# Substitutions in an antibody Fv against acylphosphatase

The starting design is an antibody Fv modelled against a eukaryotic acylphosphatase.

Target: METGGGDCVSRGAGQDLVAVVFEVHGRVQGVFFRVHTQEHAQHLGLTGWVQNMPGGTVKGEAEGPSAQVEKMLHWLRHVGSPQSRIDQLDILEKKSIAQRNYSSFEIIRKKRA

Starting design: VH: QVQLVQSGAEVKKPGSSVKVSCKASGGSLKHLAVSWVRQAPGQGLEWMGWIFPVFGLTNYAQKFQGRVIITADESSNTAYMELNSLKSEDTAVYYCAKKIYGPAPGGDDDGYKIDVIWGQGTMVTVSS VL: DIVLTQTPLSLPVSLGDQASISCRSSQSLLDSNDENQLHWYLQKPGQSPKLLIYKASNRASGVPDRFSGSGSGTDFTLKISRVEAEDLGVYFCSQTLPGSPITFGAGTKLELK

The predicted pose of the binder on its target:
Amino acid sequence: METGGGDCVSRGAGQDLVAVVFEVHGRVQGVFFRVHTQEHAQHLGLTGWVQNMPGGTVKGEAEGPSAQVEKMLHWLRHVGSPQSRIDQLDILEKKSIAQRNYSSFEIIRKKRA
Amino acid sequence: QVQLVQSGAEVKKPGSSVKVSCKASGGSLKHLAVSWVRQAPGQGLEWMGWIFPVFGLTNYAQKFQGRVIITADESSNTAYMELNSLKSEDTAVYYCAKKIYGPAPGGDDDGYKIDVIWGQGTMVTVSS
Amino acid sequence: DIVLTQTPLSLPVSLGDQASISCRSSQSLLDSNDENQLHWYLQKPGQSPKLLIYKASNRASGVPDRFSGSGSGTDFTLKISRVEAEDLGVYFCSQTLPGSPITFGAGTKLELK
């Protein structure tokens, strides 16, 4: 049973927000990686997105307080979903942002044909 | 496949503490939260709090803030709920619960079903 | 805290009847991803609760298709198309909206007339 409640540092945080674009390599598709990513991001108070890429990787963006983003990156690099194997985490972009570009953390899905 | 087995029933005096264990098998507790929920005799369900073991994050219902401590030990794959300063109204069955994701029929990279696995419950009786 | 109000609190039925249970929330249960964080459980005497429906309308694994959930926002309904003896017990709705403590309805006892 998952709680919807969480202690999100974004409430009145005094730190600049950061945004990170990441890509995870390994056995990361077909192992519920994206739903676990979404749940962990939500509980850390992060916004952004995550998507399966055609080449077998998982790519995404996480926005929020720097400390919470670092916890998310740690999970992506060292833990992952129960059935996943993390071979590598690439940080494709990392920057300070003035405000968030996303209102939630969504799983991006491709339309069929 | 994931199972949660809780420690046995306890009888406690008012003012004392209880610590209930919840041992997982068939999967690690570190993935997603473990919640604790209680049910007084003949009453409904009351959420007490959760722990996200991978982050060490806890969240407690305001009613129990200051009296409840939820922890997890990754090496023994066991979560714990400790409730202090017990009162007679704390008499209840205490449950641990955990969400899991599984495959859906015809599923692929987006197909899943959710289940919630509950422990068998631990009766805690607080009597003078 | 989000209050969930179930009606009726007791529902006498004959086997084979259709049964309908309502759960009303004090605020919308749509999360920022437009998903309803409302779930239904059945608790039989002496047993732990078992998940029936998650996110308003999705059946959990192994749940017969005579169980269906509907509704959105604040008003939700669980229906049983043909009540069987194994369906007797207490039904609870529960919400897991992010940012709020998890709460439960008071329960609806489904019992034989």
């Amino acid at each position: 049973m998952e709680t919807g409640g969480g202690d999100c540092v974004s409430r009145g945080a005094g730190q600049d927000l950061v945004a990170v674009v990441f890509e995870v390599h390994g056995r990361v598709q077909g192992v519920f990686f994206r739903v676990h990513t979404q749940e962990h991001a939500q509980h850390l108070g992060l916004t952004g997105w995550v998507q399966n890429m055609p080449g077998g990787t998982v790519k995404g963006e996480a926005e929020g307080p720097s400390a919470q983003v670092e916890k998310m990156l740690h999970w992506l690099r060292h833990v992952g979903s129960p059935q996943s194997r993390i071979d590598q985490l690439d940080i494709l972009e990392k920057k300070s942002i003035a405000q968030r570009n996303y209102s939630s953390f969504e799983i991006i899905r491709k339309k069929r044909a | 496949q994931v199972q949660l087995v809780q420690s046995g029933a306890e009888v406690k005096k008012p003012g004392s503490s209880v610590k209930v264990s919840c041992k997982a098998s068939g999967g690690s507790l570190k993935h997603l939260a473990v919640s604790w929920v209680r049910q007084a005799p003949g009453q409904g369900l009351e959420w007490m709090g959760w722990i996200f073991p991978v982050f060490g994050l806890t969240n407690y219902a305001q009613k129990f803030q200051g009296r409840v401590i939820i922890t997890a030990d990754e090496s023994s794959n066991t979560a714990y709920m400790e409730l202090n300063s017990l009162k007679s109204e704390d008499t209840a069955v205490y449950y641990c619960a955990k969400k899991i994701y599984g495959p859906a029929p015809g599923g692929d990279d987006d197909g899943y079903k959710i289940d919630v696995i509950w422990g068998q419950g631990t009766m805690v009786t607080v009597s003078s | 805290d989000i209050v969930l109000t179930q009606t009726p609190l007791s529902l006498p039925v004959s086997l084979g009847d259709q049964a309908s249970i309502s759960c009303r929330s004090s605020q919308s249960l749509l999360d920022s991803n437009d998903e309803n964080q409302l779930h239904w459980y059945l608790q039989k005497p002496g047993q732990s609760p078992k998940l029936l429906i998650y996110k308003a309308s999705n059946r959990a694994s192994g749940v017969p298709d005579r169980f269906s959930g509907s509704g959105s926002g604040t008003d939700f309904t669980l229906k049983i198309s043909r009540v069987e003896a194994e369906d007797l017990g207490v039904y609870f709705c529960s919400q897991t909206l992010p940012g709020s403590p998890i709460t439960f309805g008071a329960g609806t006892k489904l019992e034989l007339k």

The prefixes H: and L: mark the heavy and light chains, each numbered sequentially, and unprefixed residues belong to the target. CDR-H3 lies against Phe32 and the helix running from Arg34, CDR-H2 covers His40, His43 and Trp75, and both chains touch the target's N-terminal segment. All structures are computed, as is every verdict on whether binding rises, falls or holds; none is measured. Each candidate is built on the incumbent, the best design so far, and compared with it.

## H:leucine 32 to phenylalanine and H:glycine 111 to aspartate

This candidate ranks lower than the starting design. H:Leu32 in CDR-H1 rests against Glu2, His36 and Glu39, whereas the bulkier phenylalanine meets Pro82 instead. H:Asp111 makes no lasting contact, and the salt bridge from H:Lys99 to Glu39 disappears. Either substitution could be responsible.

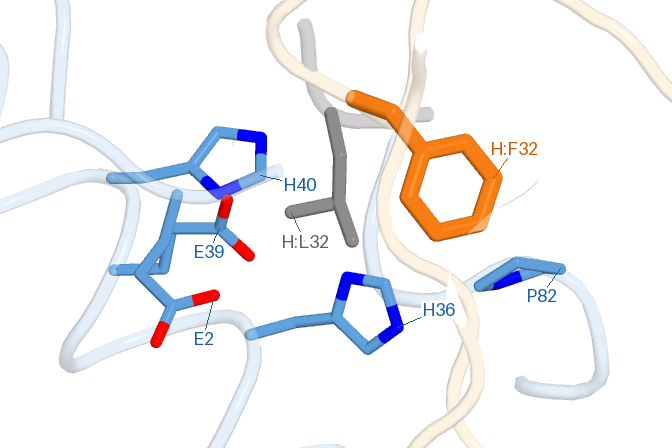
H:leucine 32 to phenylalanine near Glu2, His36, Glu39 and Pro82, with the old side chain gray, the new one orange and target residues blue. Only one of the repeated predictions is pictured each time, with dashes for its possible hydrogen bonds; some don't hold up in repeat predictions, and the text doesn't count them.

## H:asparagine 59 to tyrosine and H:tyrosine 101 to tryptophan

The pair is predicted to diminish binding sharply. Tryptophan keeps the CDR-H3 tyrosine's packing against Phe32, Val35, His36 and Glu39, but lacks its hydroxyl and loses the hydrogen bond to Glu39. Position H:59 also trades a hydrogen bond to the Gly5 backbone for contact with Thr3, so the cause is not isolated.

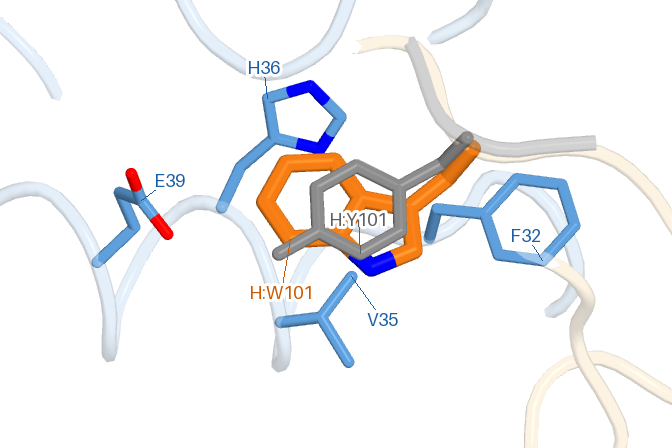
H:tyrosine 101 to tryptophan beside Phe32, Val35, His36 and Glu39.

## L:serine 32 to aspartate

The candidate scores about level with the incumbent. Both side chains only graze Ser103 and Ser104 from CDR-L1, and the aspartate comes near Arg11 without forming a salt bridge.

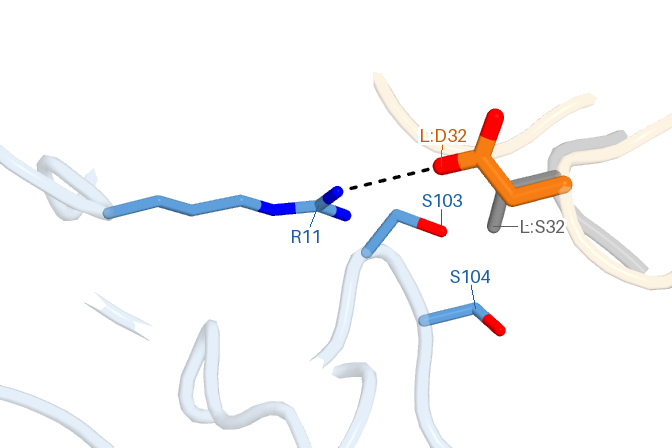
L:serine 32 to aspartate near Arg11, Ser103 and Ser104.

## L:serine 100 to glutamine

Predicted binding is essentially unchanged. This CDR-L3 position hydrogen-bonds to Gly5 backbone to backbone, which glutamine can do as well as serine.

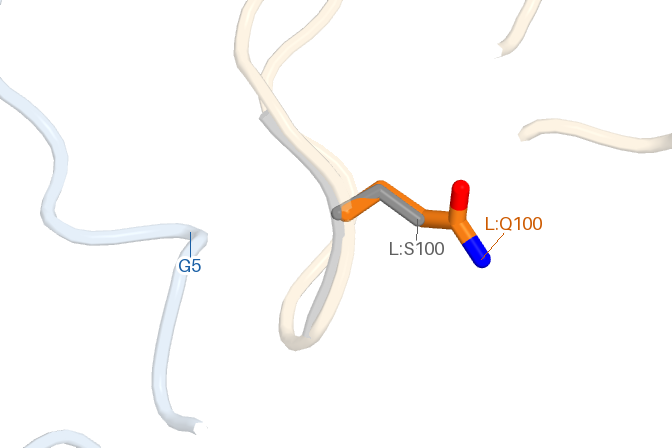
L:serine 100 to glutamine beside Gly5.

## H:tyrosine 101 to alanine and L:serine 100 to arginine

Together these score far below the incumbent. Alanine gives up the ring's packing and the Glu39 hydrogen bond, leaving only a brush with Phe32. The arginine's backbone bonds to Gly6 instead of Gly5. The missing tyrosine seems the likelier cause.

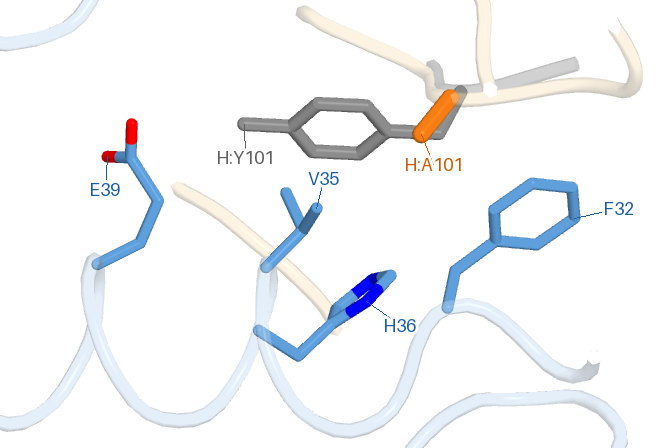
H:tyrosine 101 to alanine beside Phe32, Val35, His36 and Glu39.

## H:phenylalanine 52 to serine, H:tyrosine 101 to leucine and L:proline 98 to serine

This combination ranks worse. Leucine retains contact with Phe32, Val35 and His36 but none with Glu39. The small H:Ser52 scarcely reaches His40 and His43, where phenylalanine packed, and L:Ser98 leaves Gly4 and only skims Gln42.

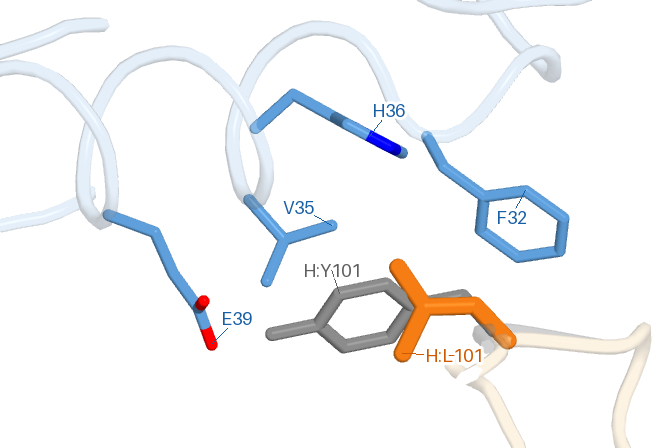
H:tyrosine 101 to leucine beside Phe32, Val35, His36 and Glu39.

## L:serine 32 to valine and L:proline 98 to glutamate

The candidate ranks about even with the incumbent. Valine settles against Ser104, and glutamate meets Cys8 where proline met Gly4. These peripheral exchanges bring no evident net gain.

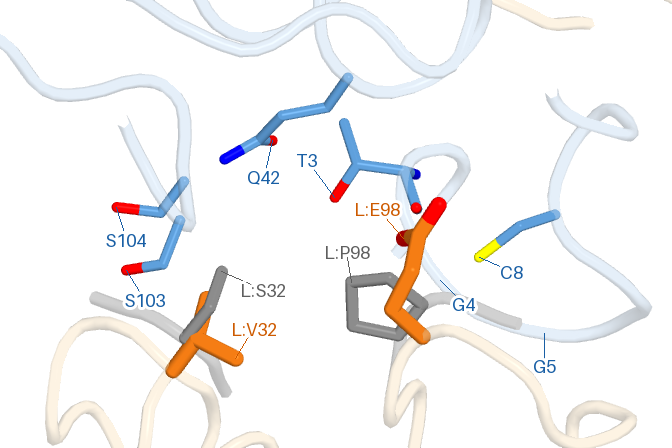
L:proline 98 to glutamate and L:serine 32 to valine, with Gly4, Cys8, Gln42, Ser103 and Ser104.

## H:tyrosine 101 to leucine

Alone, this substitution ranks far lower. Leucine holds only Val35, the pose shifts, and H:His31 loses its hydrogen bond to the Gly80 backbone. Tyrosine probably suits the site because its ring covers a largely nonpolar patch while its hydroxyl reaches Glu39. Why leucine costs less in the earlier combination is unclear.

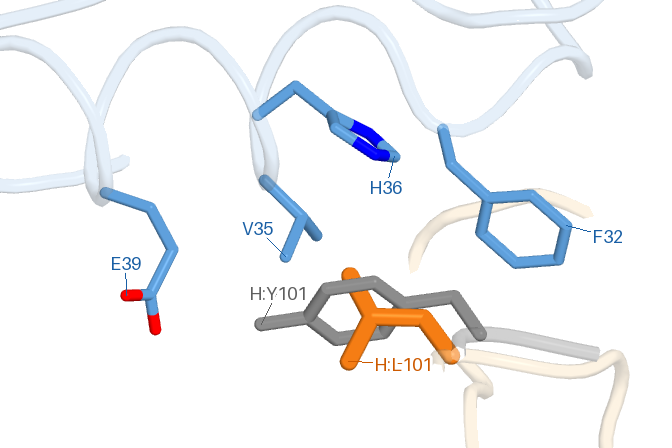
H:tyrosine 101 to leucine, shown with Phe32, Val35, His36 and Glu39.

## H:lysine 30 to serine, H:tyrosine 101 to leucine and H:glycine 102 to serine

A large drop in binding is predicted. Leucine touches Val35 and His36 but again misses Glu39. H:Ser30 loses the lysine's contact with Val79, and H:Ser102, like glycine, merely grazes Phe32. Neither serine makes up for the tyrosine.

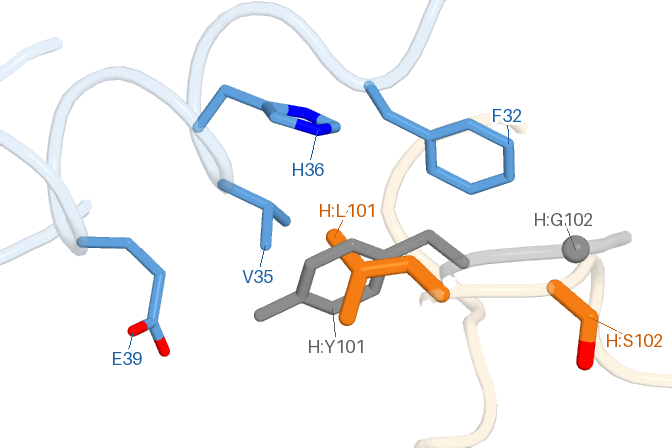
H:tyrosine 101 to leucine and H:glycine 102 to serine, with Phe32, Val35, His36 and Glu39.

## L:proline 98 to isoleucine

This substitution is predicted to boost binding, and the candidate becomes the incumbent. Where proline lay against Gly4, isoleucine packs against Gln42 and His43. The pose shifts, the H:His31 backbone gains a hydrogen bond to His40, and heavy-chain contacts with Met1 and Glu2 are lost. A branched nonpolar side chain on the helix plausibly offers firmer support than contact with the glycine-rich terminus.

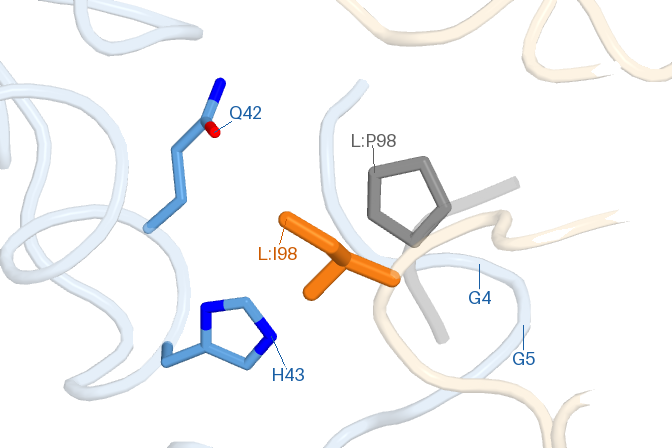
L:proline 98 to isoleucine, with Gly4, Gly5, Gln42 and His43.

## H:aspartate 109 to leucine and L:glycine 99 to serine

The pair scores far below the new incumbent. H:Asp109 in CDR-H3 forms a salt bridge with Arg34 and hydrogen-bonds to Asn52 and the Gly30 backbone. Leucine, uncharged and nonpolar, keeps only a faint touch on Gly30, while L:Ser99 brushes Asp7. The pose shifts and L:Ile98 leaves the helix. Losing the polar network is the probable, though unisolated, cause.

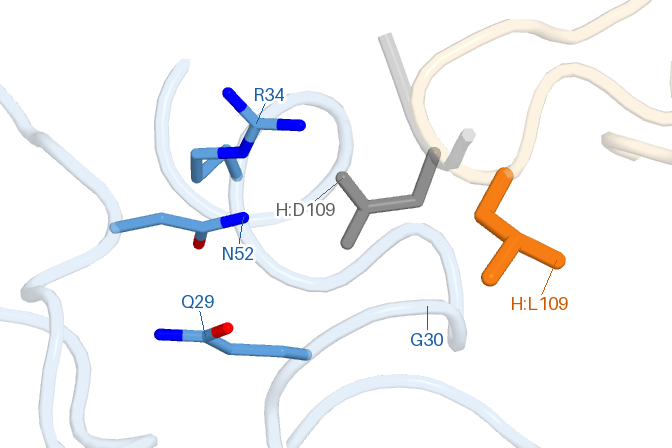
H:aspartate 109 to leucine, with Gln29, Gly30, Arg34 and Asn52.

## H:histidine 31 to asparagine and H:alanine 33 to proline

These CDR-H1 substitutions rank higher, and both are carried forward. Asparagine preserves the hydrogen bonds to His40 and the Gly80 backbone, adds one to Trp75, and packs against His36 while leaving Ser81. H:Val54 gains contact with Trp75. Proline only skims Glu39 and His43 but may stiffen the loop, so the credit cannot be divided.

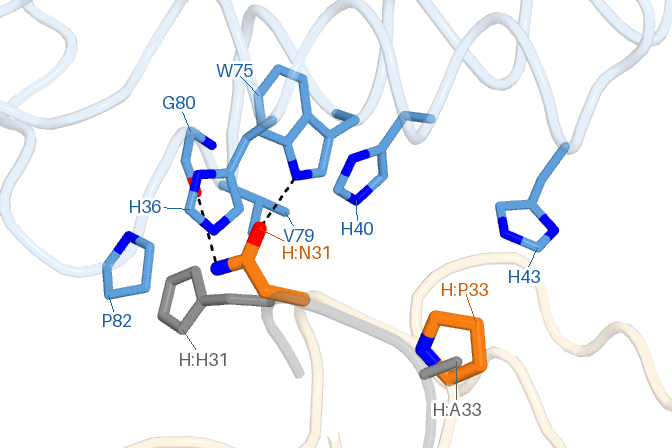
H:histidine 31 to asparagine and H:alanine 33 to proline, with His36, His40, His43, Trp75 and Gly80.

## H:phenylalanine 52 to isoleucine, H:proline 103 to tyrosine and L:asparagine 33 to aspartate

The candidate ranks better and takes over as incumbent with all three substitutions. Isoleucine releases His40 but keeps His43, against which H:Pro33 and H:Leu57 now also pack. Tyrosine retains the Phe32 contact and adds a hydrogen bond to the Gly30 backbone. L:Asp33 bonds to Gln38 in place of Ser104 and the Phe105 backbone. Closer engagement of the helix may explain the gain, although H:Asn31 loses its bond to His40.

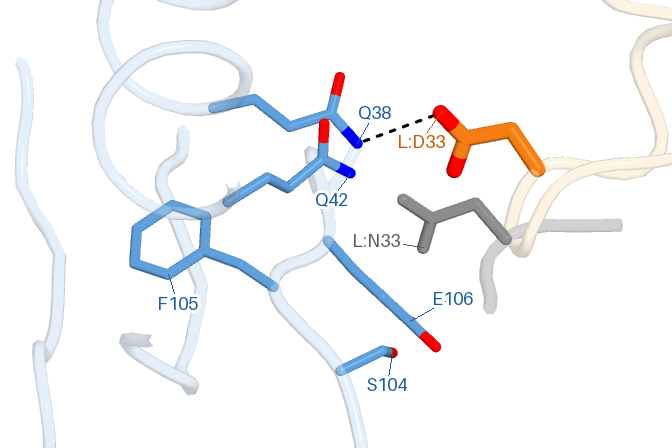
L:asparagine 33 to aspartate, with Gln38, Ser104 and Phe105.

## H:proline 33 to isoleucine, L:aspartate 33 to glutamine and L:isoleucine 98 to methionine

This set ranks far worse. H:Ile33 moves from His43 to Glu2 and His40, and L:Met98 keeps Gln42 but also loses His43. The longer L:Gln33 still bonds to Gln38 and additionally reaches Glu106 and the Ile107 backbone. The pose shifts, and H:Asn31 parts from His36 and Trp75. These losses apparently outweigh the new contacts.

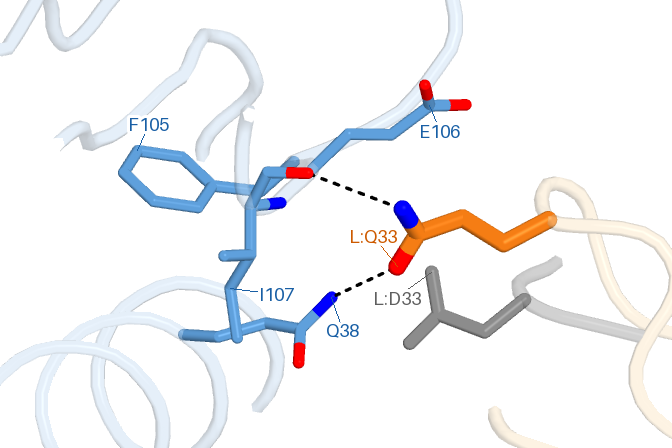
L:aspartate 33 to glutamine, with Gln38, Phe105, Glu106 and Ile107.

## H:glycine 106 to proline, H:glycine 111 to proline and L:asparagine 36 to serine

Binding is predicted to diminish greatly. None of these positions holds the target firmly before or after, so direct contacts explain little. Prolines restrict the backbone where glycines leave it free and may distort CDR-H3, consistent with H:Asp109 losing its hydrogen bond to Gly30.

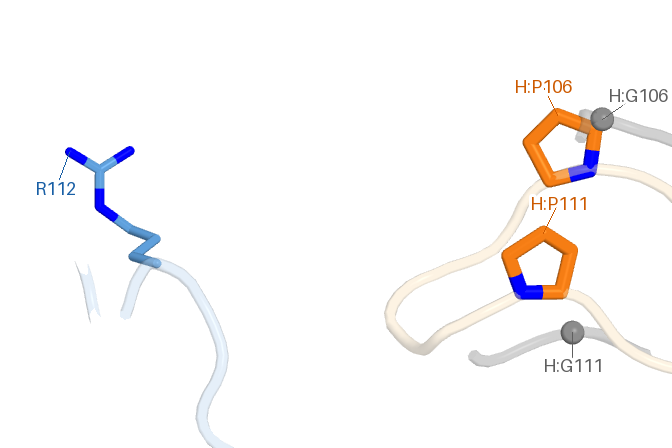
H:glycine 111 to proline and H:glycine 106 to proline, shown with Arg112.

## H:tyrosine 103 to proline

This reversion scores on a par with the incumbent, which is retained. Proline still packs against Phe32, so the tyrosine's hydrogen bond to Gly30 appears dispensable. The earlier gain therefore more likely comes from H:Ile52, L:Asp33 or both.

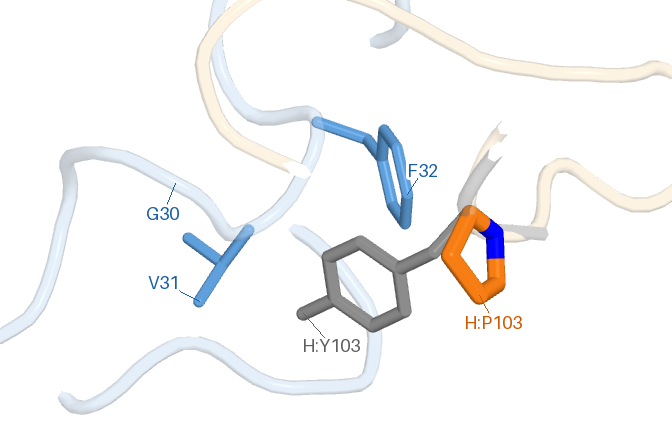
H:tyrosine 103 to proline beside Gly30, Val31 and Phe32.

## The final design and what the target favors

The best design carries H:Asn31, H:Pro33, H:Ile52, H:Tyr103, L:Asp33 and L:Ile98. It ranks far above the start, and its interface is predicted with confidence.

Final design: VH: QVQLVQSGAEVKKPGSSVKVSCKASGGSLKNLPVSWVRQAPGQGLEWMGWIIPVFGLTNYAQKFQGRVIITADESSNTAYMELNSLKSEDTAVYYCAKKIYGYAPGGDDDGYKIDVIWGQGTMVTVSS VL: DIVLTQTPLSLPVSLGDQASISCRSSQSLLDSDDENQLHWYLQKPGQSPKLLIYKASNRASGVPDRFSGSGSGTDFTLKISRVEAEDLGVYFCSQTLIGSPITFGAGTKLELK

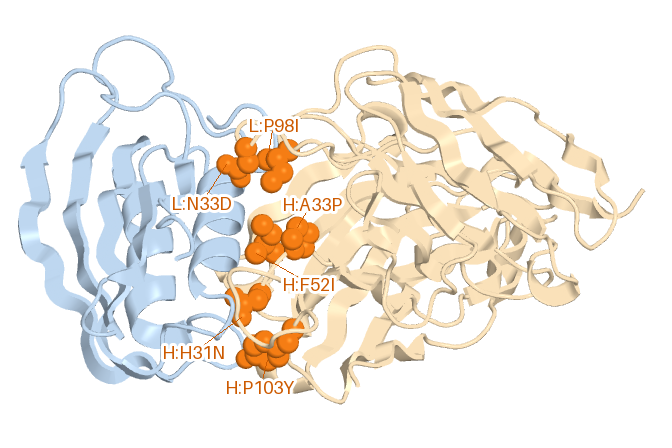
The final complex, with the target pale blue, the binder pale orange and side chains that differ from the start as orange spheres.

The predictions favor a binder centered on the helix from Arg34 to Leu44, with no steady hold on the N-terminal segment. The clearest preference is for tyrosine at H:101, covering Phe32, Val35 and His36 and bonding to Glu39, which also pairs with H:Lys99. Aspartates at H:109 and H:110 complement Arg34, and the latter also Arg109.

Around His43, the favored side chains are nonpolar, notably L:Ile98 alongside H:Pro33, H:Trp50, H:Ile52 and H:Leu57, while H:Val54 and H:Phe55 cover Trp75. Short polar residues appear to suit H:31, facing Trp75 and Gly80, and L:33, facing Gln38. Positions L:32, L:100 and H:103 tolerate some change.

The predictions argue against replacing H:Tyr101. On the weaker evidence of combined substitutions, they also disfavor removing the charge at H:109, enlarging H:Leu32, loosening the packing around His43, and putting prolines in place of the CDR-H3 glycines at H:106 and H:111.